Mutating a nanobody against a Zn ribbon-containing protein

The target was a Zn ribbon-containing protein from Thermoprotei.

Target sequence, possibly a single domain: MTKWLIQCSVCGNERILDVGFNLTVFRGKIYLYCKRCKTNREHKILGFYSEEGRLAQPTEFTGIDIAD

Starting nanobody, with residues numbered sequentially along each chain: EVQLVESGGGLVQPGGSLRLSCAASGRTSSIYYMAWYRQAPGKGRELVAGIYFFGRTNYADSVKGRFTISRDNAKNTLYLQMNSLRPEDTAVYYCVALSIDDDYLGSDYVKGENYWGQGTLVTVSS

In silico complex, binder last:
């Protein structure tokens, strides 16, 4: 499970998406509901939180998101 | 919980076509995104194509124009139509579902679960 920080491309609202899925396959953008816009919006994938709590860039991700 | 069962793999000649199916059962109403991943021998897993519950799709560059992802909501079944197959498409194809527990009430933290199928083998060879 990895905590990804995402930001609505329209209004800037931020959410944490905690998933076992490698979000880098979305090439920096994922569509998700934006509570402020009240509709599904493109979100920028800003990065993920390391075990030490640092916000790391998406390109630093090396984990396996899906169990073999 | 979500269970996923793939079918439709097989041996096909280059230039041929196959249609993969993935039947989903269990708590399917929470499925946010479904996808096909593939893993070729000696390589890592890669995304092939995916579809959001609201119908938007995404594709790996290597399959655009050749593969089409679709979903039959009445049957809870995901499909991958693979046309113009090439030897490099040879892989075990996995169905994957991402379930998100989003209540749309303002939570800034959203947790998800991912589920795997068992895989179906596609071999493209003369």
């Amino acid at each position: 499970m990895t905590k990804w920080l995402i930001q609505c491309s329209v209004c800037g609202n931020e959410r944490i998406l905690d998933v076992g899925f490698n979000l880098t396959v979305f090439r920096g953008k994922i569509y998700l509901y934006c509570k402020r816009c009240k509709t599904n919006r493109e979100h920028k994938i800003l990065g993920f939180y390391s075990e030490e709590g640092r916000l790391a860039q998406p390109t630093e991700f090396t984990g396996i998101d899906i169990a073999d | 919980e979500v269970q996923l069962v793939e079918s439709g793999g097989g041996l096909v000649q280059p230039g041929g076509s196959l249609r993969l199916s993935c039947a989903a059962s269990g708590r399917t109403s929470s499925i946010y995104y479904m996808a096909w991943y593939r893993q070729a021998p000696g390589k890592g897993r890669e995304l092939v194509a995916g579809i959001y519950f609201f119908g938007r799709t995404n594709y790996a560059d290597s399959v655009k124009g050749r593969f089409t992802i679709s979903r039959d909501n009445a049957k809870n079944t995901l499909y991958l139509q693979m046309n113009s197959l090439r030897p490099e498409d040879t892989a075990v194809y996995y169905c994957v579902a991402l379930s998100i527990d989003d209540d749309y009430l303002g939570s800034d933290y959203v947790k998800g679960e991912n589920y795997w199928g068992q895989g179906t083998l596609v071999t493209v060879s003369s």

Every structure and binding outcome described here was predicted by computation, not measured.

Carrying Y33D+L98A in the nanobody, the complex appeared less stable in prediction than the starting design. Y33 in CDR1 had rested against target F26, and L98 in CDR3 against target V19. The mutant could not be placed reliably on the target. A charge beside an aromatic ring and a shortened hydrophobic side chain were both plausible causes, and the starting design remained the running best.

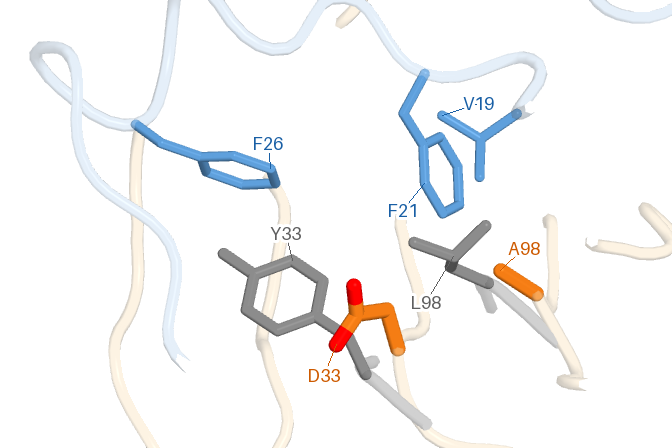
Y33D+L98A near target V19, F21 and F26, with old side chains gray, new ones orange and target residues blue. Each close-up shows one of several predicted models, with close polar atoms joined by dashes; a bond that most other predictions lack is treated as absent in the text.

Binding computed for S29D+I100L was essentially unaltered. Position 29 in CDR1 made no lasting contact with either side chain, while position 100 in CDR3 went from grazing target L17 and L32 to grazing target V19 and L32. Binder N114 gained contact with target I66, but binder D102 lost its salt bridge to target R15. Neither mutation was kept.

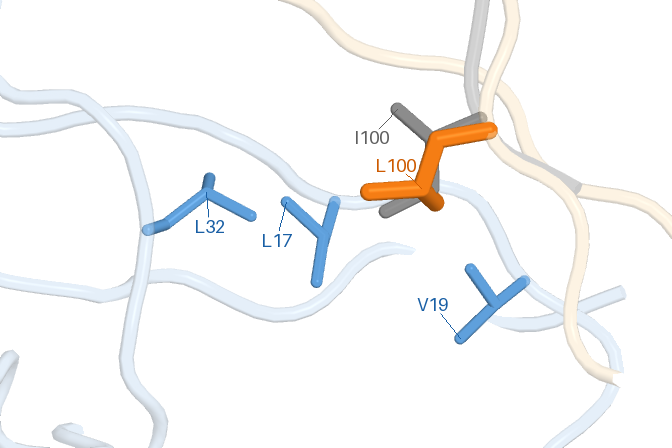
I100L beside target L17, V19 and L32.

The Y59Q+G112Y mutant was predicted to bind far less tightly than the running best and was discarded. Y59 in CDR2 had only brushed target R27, whereas G112 in CDR3 had formed a backbone-to-backbone hydrogen bond with target D18. No dependable binding arrangement emerged. A tyrosine may not fit where the two backbones approach so closely, although G112Y was not tested alone.

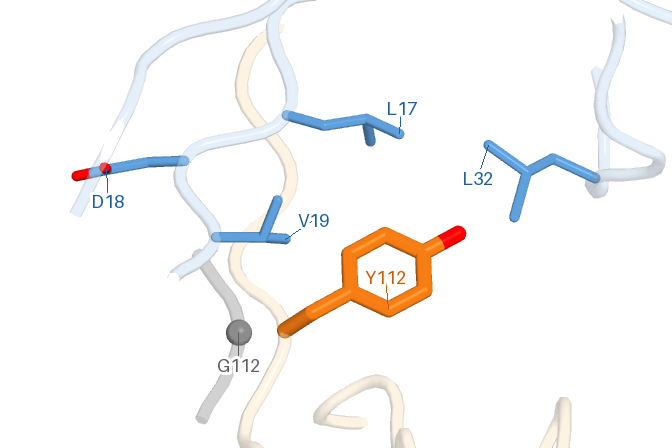
G112Y beside target L17, D18, V19 and L32.

Upon R56K+S107H, the modelled complex formed about as readily, and the running best stood. Lysine lost the hydrogen bond and packing that R56 in CDR2 had made with target Y31, while binder L105 gained contact with target Y33. Position 107 in CDR3 kept its hydrogen bond to target R15, presumably because that bond used the binder's backbone.

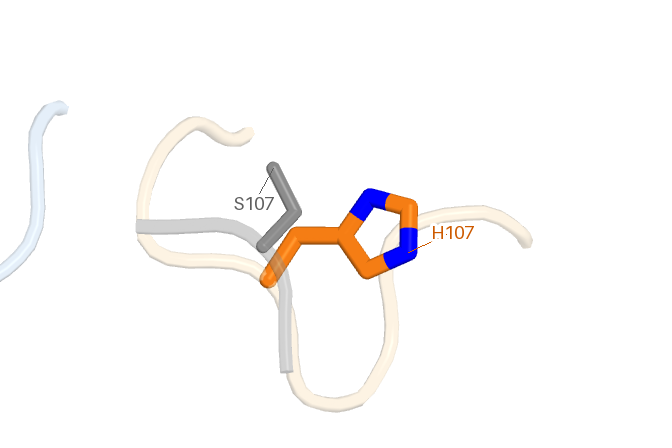
S107H, with no target residue near enough to be drawn.

With I100V+S107G, predicted binding held about level, and the pair was set aside. The shorter valine lost the light contacts with target L17 and L32, while glycine preserved the backbone bond to target R15. That arginine also gained bonds to the backbone of binder Y104 and L105 but lost its salt bridge with binder D102, changes that may have offset one another.

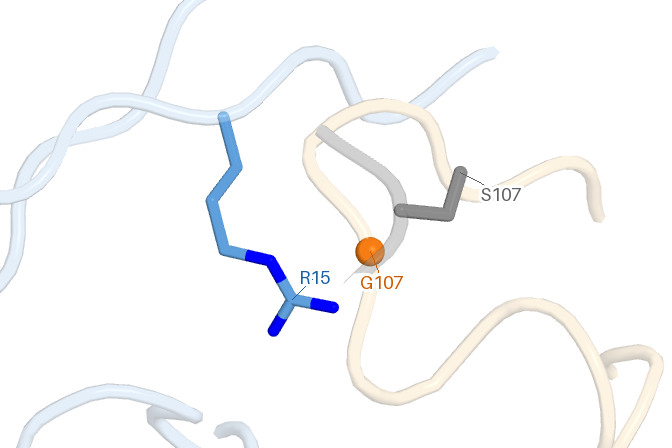
S107G beside target R15.

After V96N+S107W, the expected affinity was lower, and both mutations were dropped. V96 in CDR3 had nestled against target F21 and I66, and the S107 backbone had bonded to target R15. The mutant's placement was uncertain. Polar asparagine probably suited the hydrophobic patch poorly, though the bulk of tryptophan could also have interfered.

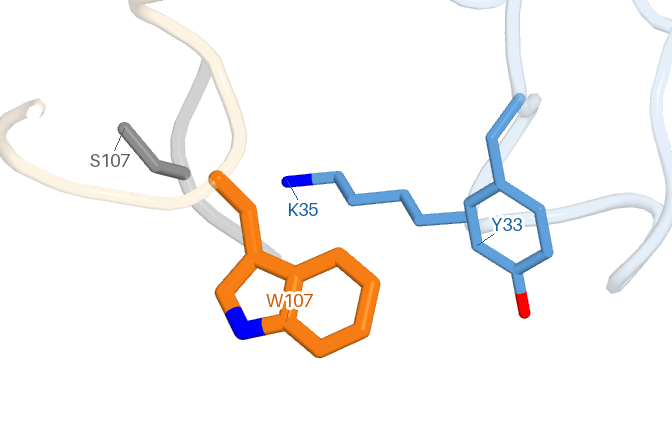
S107W near target Y33 and K35.

Carrying F54L+Y104V, the modelled complex appeared about as stable as the running best, which was retained. Leucine in CDR2 still lay against target Y31, and valine in CDR3 against target Y33. Additions elsewhere included a contact between binder F53 and target Y31. Smaller hydrophobic side chains seemed able to stand in for these two rings.

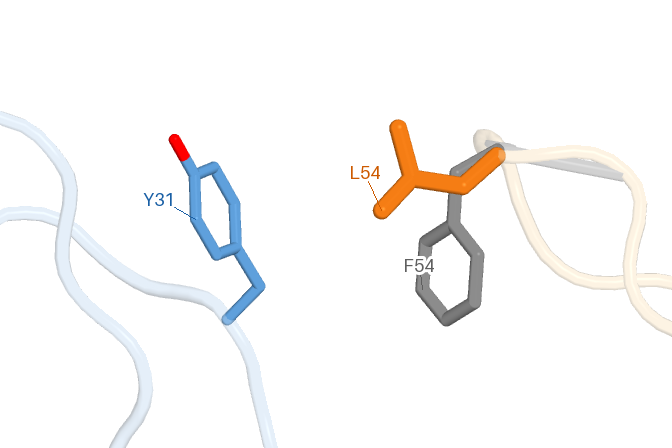
F54L beside target Y31, with the old binder laid onto the new pose.

Computation for R56G+G106Y gave much the same binding, so neither was adopted. Glycine removed the contacts of R56 with target Y31. In CDR3, G106 had skimmed target K35, and the new tyrosine leaned on target Y33. This added packing may have balanced the losses, which included the salt bridge from binder D102 to target R15.

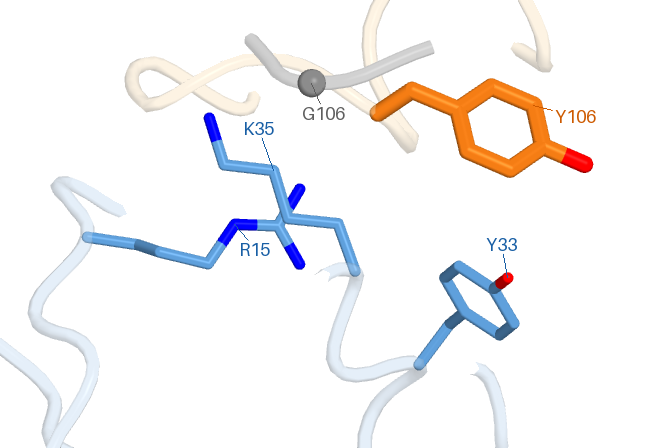
G106Y near target R15, Y33 and K35.

The V96I+N114W mutant was predicted to bind about as tightly as the running best and was not kept. Isoleucine gave up valine's contacts with target F21 and I66. Tryptophan, replacing a CDR3 asparagine that had lain against target G20, took up those same two partners. One position had apparently taken over the hydrophobic patch from another without net benefit.

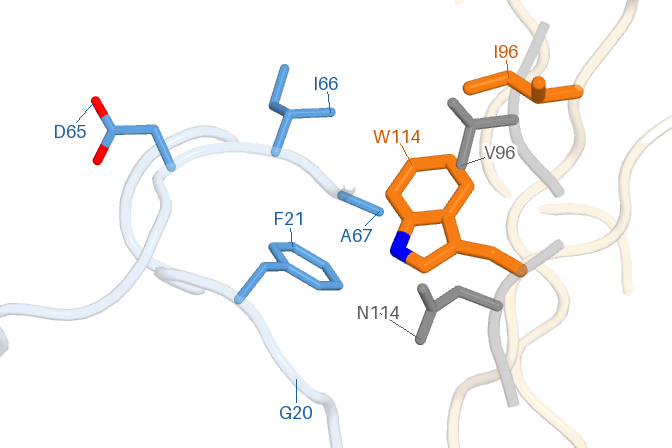
V96I+N114W near target G20, F21, D65, I66 and A67.

Upon N58Y+G106D, the complex was predicted to form more readily, and this mutant became the running best. N58 in CDR2 had made no persistent contact, but tyrosine just reached target V25 and R27. D106, like the glycine before it, only skimmed target K35. Binder N114 gained a hydrogen bond to the backbone of target A67, while binder D102 lost its bridge to target R15. Extra aromatic surface or attraction between aspartate and lysine may have helped, but such light contacts did not settle the cause.

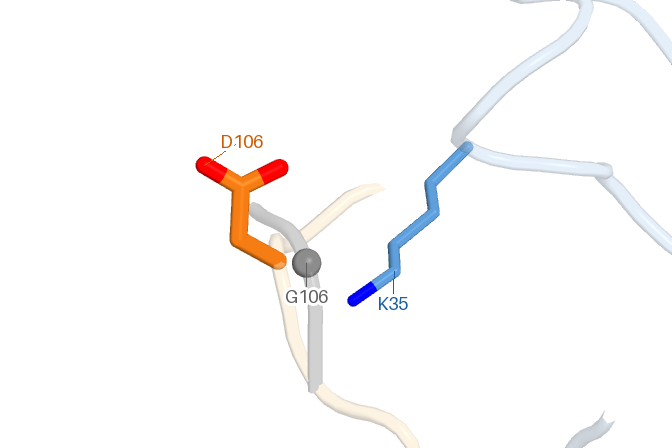
G106D near target K35.

With Y33F+V96T, predicted binding worsened, and the pair was rejected. Phenylalanine kept tyrosine's contacts with target F21 and F26, but threonine retained only target F21 and lost target I66. Binder Y37, R45 and N114 also lost their links to target I66, D68 and A67, respectively. Exchanging a valine methyl for a hydroxyl may have loosened the target's C-terminal tail, although a contribution from Y33F could not be excluded.

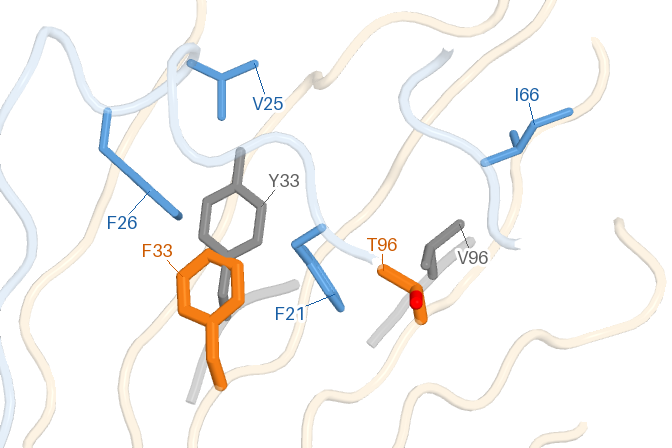
Y33F+V96T near target F21, V25, F26 and I66.

After R56S+I100L, the computed affinity was higher, and both mutations joined the running best. R56 by then only brushed target Y31, and serine made no stable contact. Leucine again traded a faint contact with target L17 for one with target V19, staying near target L32. These small shifts did not explain the gain, particularly as I100L had brought none alongside S29D.

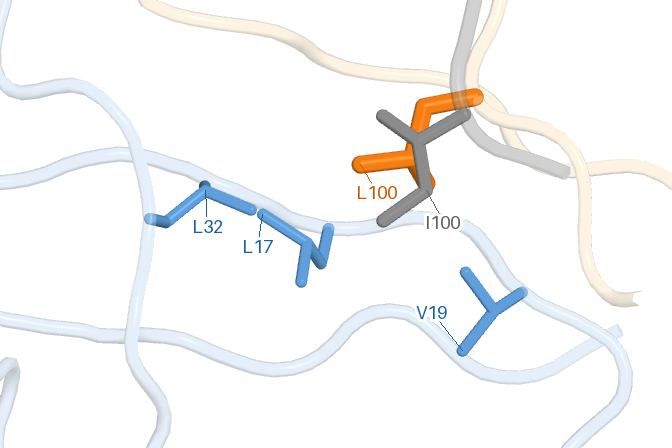
I100L near target L17, V19 and L32.

Carrying L105I+K111R, the predicted complex appeared about as stable as the running best, which stayed unchanged. In CDR3, isoleucine met target Y33, where leucine had lacked a regular partner. K111 had lain against target M1, whereas arginine only grazed target M1 and D18. Closer packing at one site may have cancelled looser packing at the other.

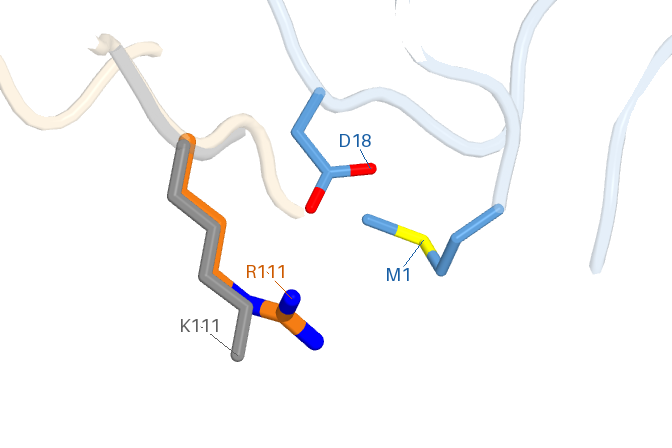
K111R near target M1 and D18.

Binding computed for Y58Q+K111S was weaker, and the mutant was discarded. Glutamine exchanged tyrosine's packing against target R27 for a hydrogen bond to the backbone of target V25. Serine lost target M1 and scarcely reached target D18, while binder W116 lost contact with target D68. The new hydrogen bond apparently could not repay the lost packing.

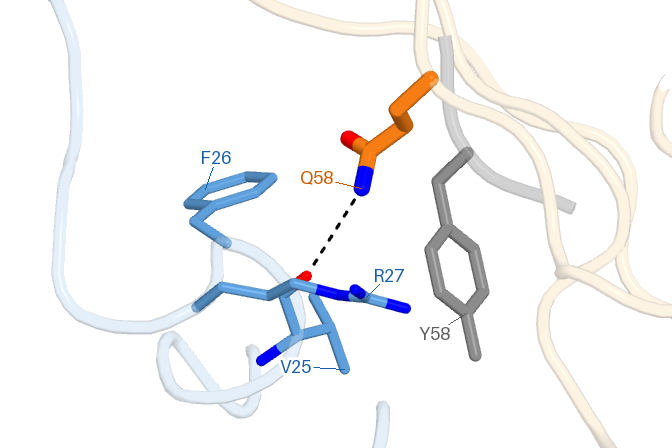
Y58Q beside target V25, F26 and R27.

The F53V+Y104F mutant was expected to bind about as tightly as the running best and was not carried forward. Neither side chain at position 53 in CDR2 engaged the target consistently. Position 104 bonded to target R15 through its backbone both before and after, which suggested that the tyrosine hydroxyl was dispensable.

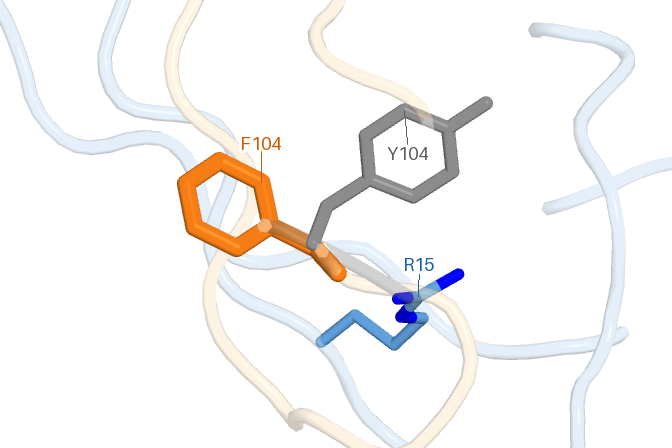
Y104F beside target R15.

Upon Y33V+Y52L, the modelled complex formed about as readily, leaving the running best in place. Valine maintained the contacts with target F21 and F26, and leucine in CDR2 kept target F26 while adding target I30. Binder L47 and Y58 gained contacts with target F21 and F26, respectively. Smaller nonpolar residues seemed adequate here, perhaps with help from their neighbours.

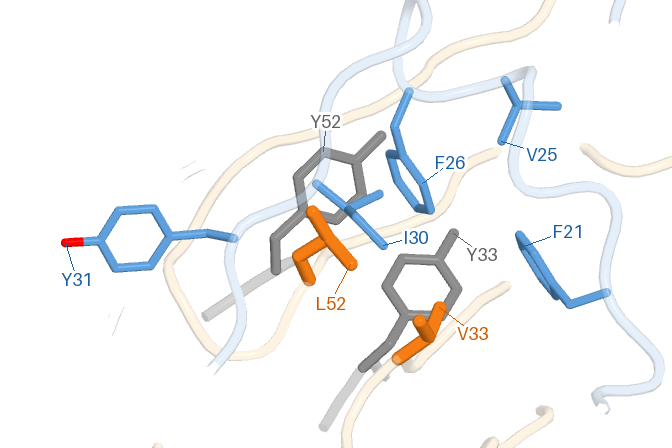
Y33V+Y52L near target F21, V25, F26, I30 and Y31.

With Y32R+N114E, predicted binding worsened greatly, and both were rejected. Y32 in CDR1 had sat among target F26, I30, Y31 and L32 and hydrogen-bonded to the backbone of target Y31. Binder N114 had bonded to the backbone of target G20 and A67. The mutant yielded no trustworthy arrangement. Arginine would bring charge into a hydrophobic cluster, and glutamate cannot donate hydrogen bonds as asparagine does, so either could have been responsible.

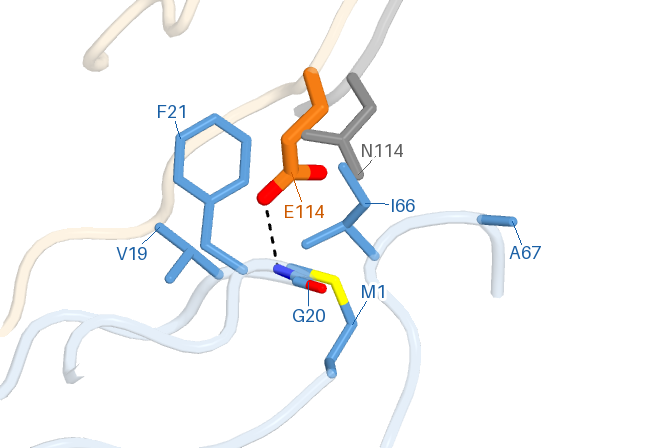
N114E near target M1, V19, G20, F21, I66 and A67.

After Y52S+K111R, the predicted affinity was higher, and the mutant became the running best. Serine gave up the contact with target F26, which binder Y58 picked up. Arginine kept lysine's packing against target M1 and added a salt bridge to target D18. That bridge was a plausible source of the gain, but K111R had produced neither bridge nor gain alongside L105I, so its value probably depended on the accompanying mutation.

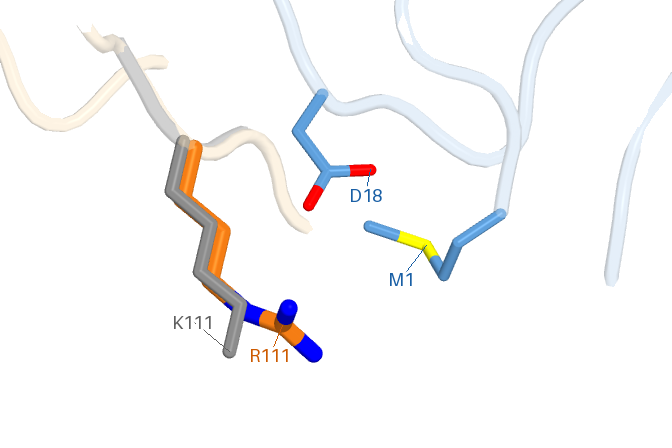
K111R beside target M1 and D18.

The best design overall carried Y52S+R56S+N58Y+I100L+G106D+K111R. It was predicted to bind far better than the starting nanobody, with moderate confidence in the modelled interface.

Final sequence: EVQLVESGGGLVQPGGSLRLSCAASGRTSSIYYMAWYRQAPGKGRELVAGISFFGSTYYADSVKGRFTISRDNAKNTLYLQMNSLRPEDTAVYYCVALSLDDDYLDSDYVRGENYWGQGTLVTVSS

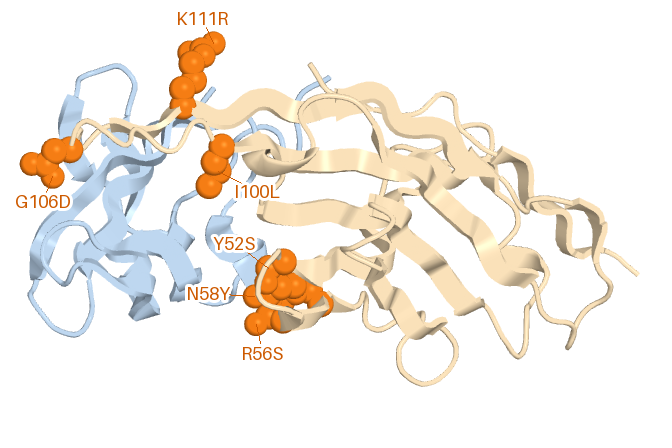
The whole final complex, with the target pale blue, the binder pale orange and side chains that differ from the start as orange spheres.

Taken together, the predictions favored a binder whose CDR3 backbone, at D108, V110 and G112, paired with that of target I16 and D18. Complementary charges flanked this pairing, with binder D102, D108 and R111 meeting target R15, K35 and D18, respectively. They also favored hydrophobic cover for target V19, F21, V25, F26 and Y31, supplied by tyrosines at binder positions 32 and 58 and by aromatic or aliphatic side chains at 33, 54 and 98. The target's tail, I66 to D68, was held by binder V96 and N114 together with framework Y37, R45 and W116. Serine sufficed at binder positions 52 and 56.

The predictions disfavored mutants that included charge at binder positions 32, 33 or 114, a polar residue at 96, bulk at 112, or smaller side chains at 58, 98 or 111. Because the mutations came in pairs, each of these cautions remained an inference about the individual position.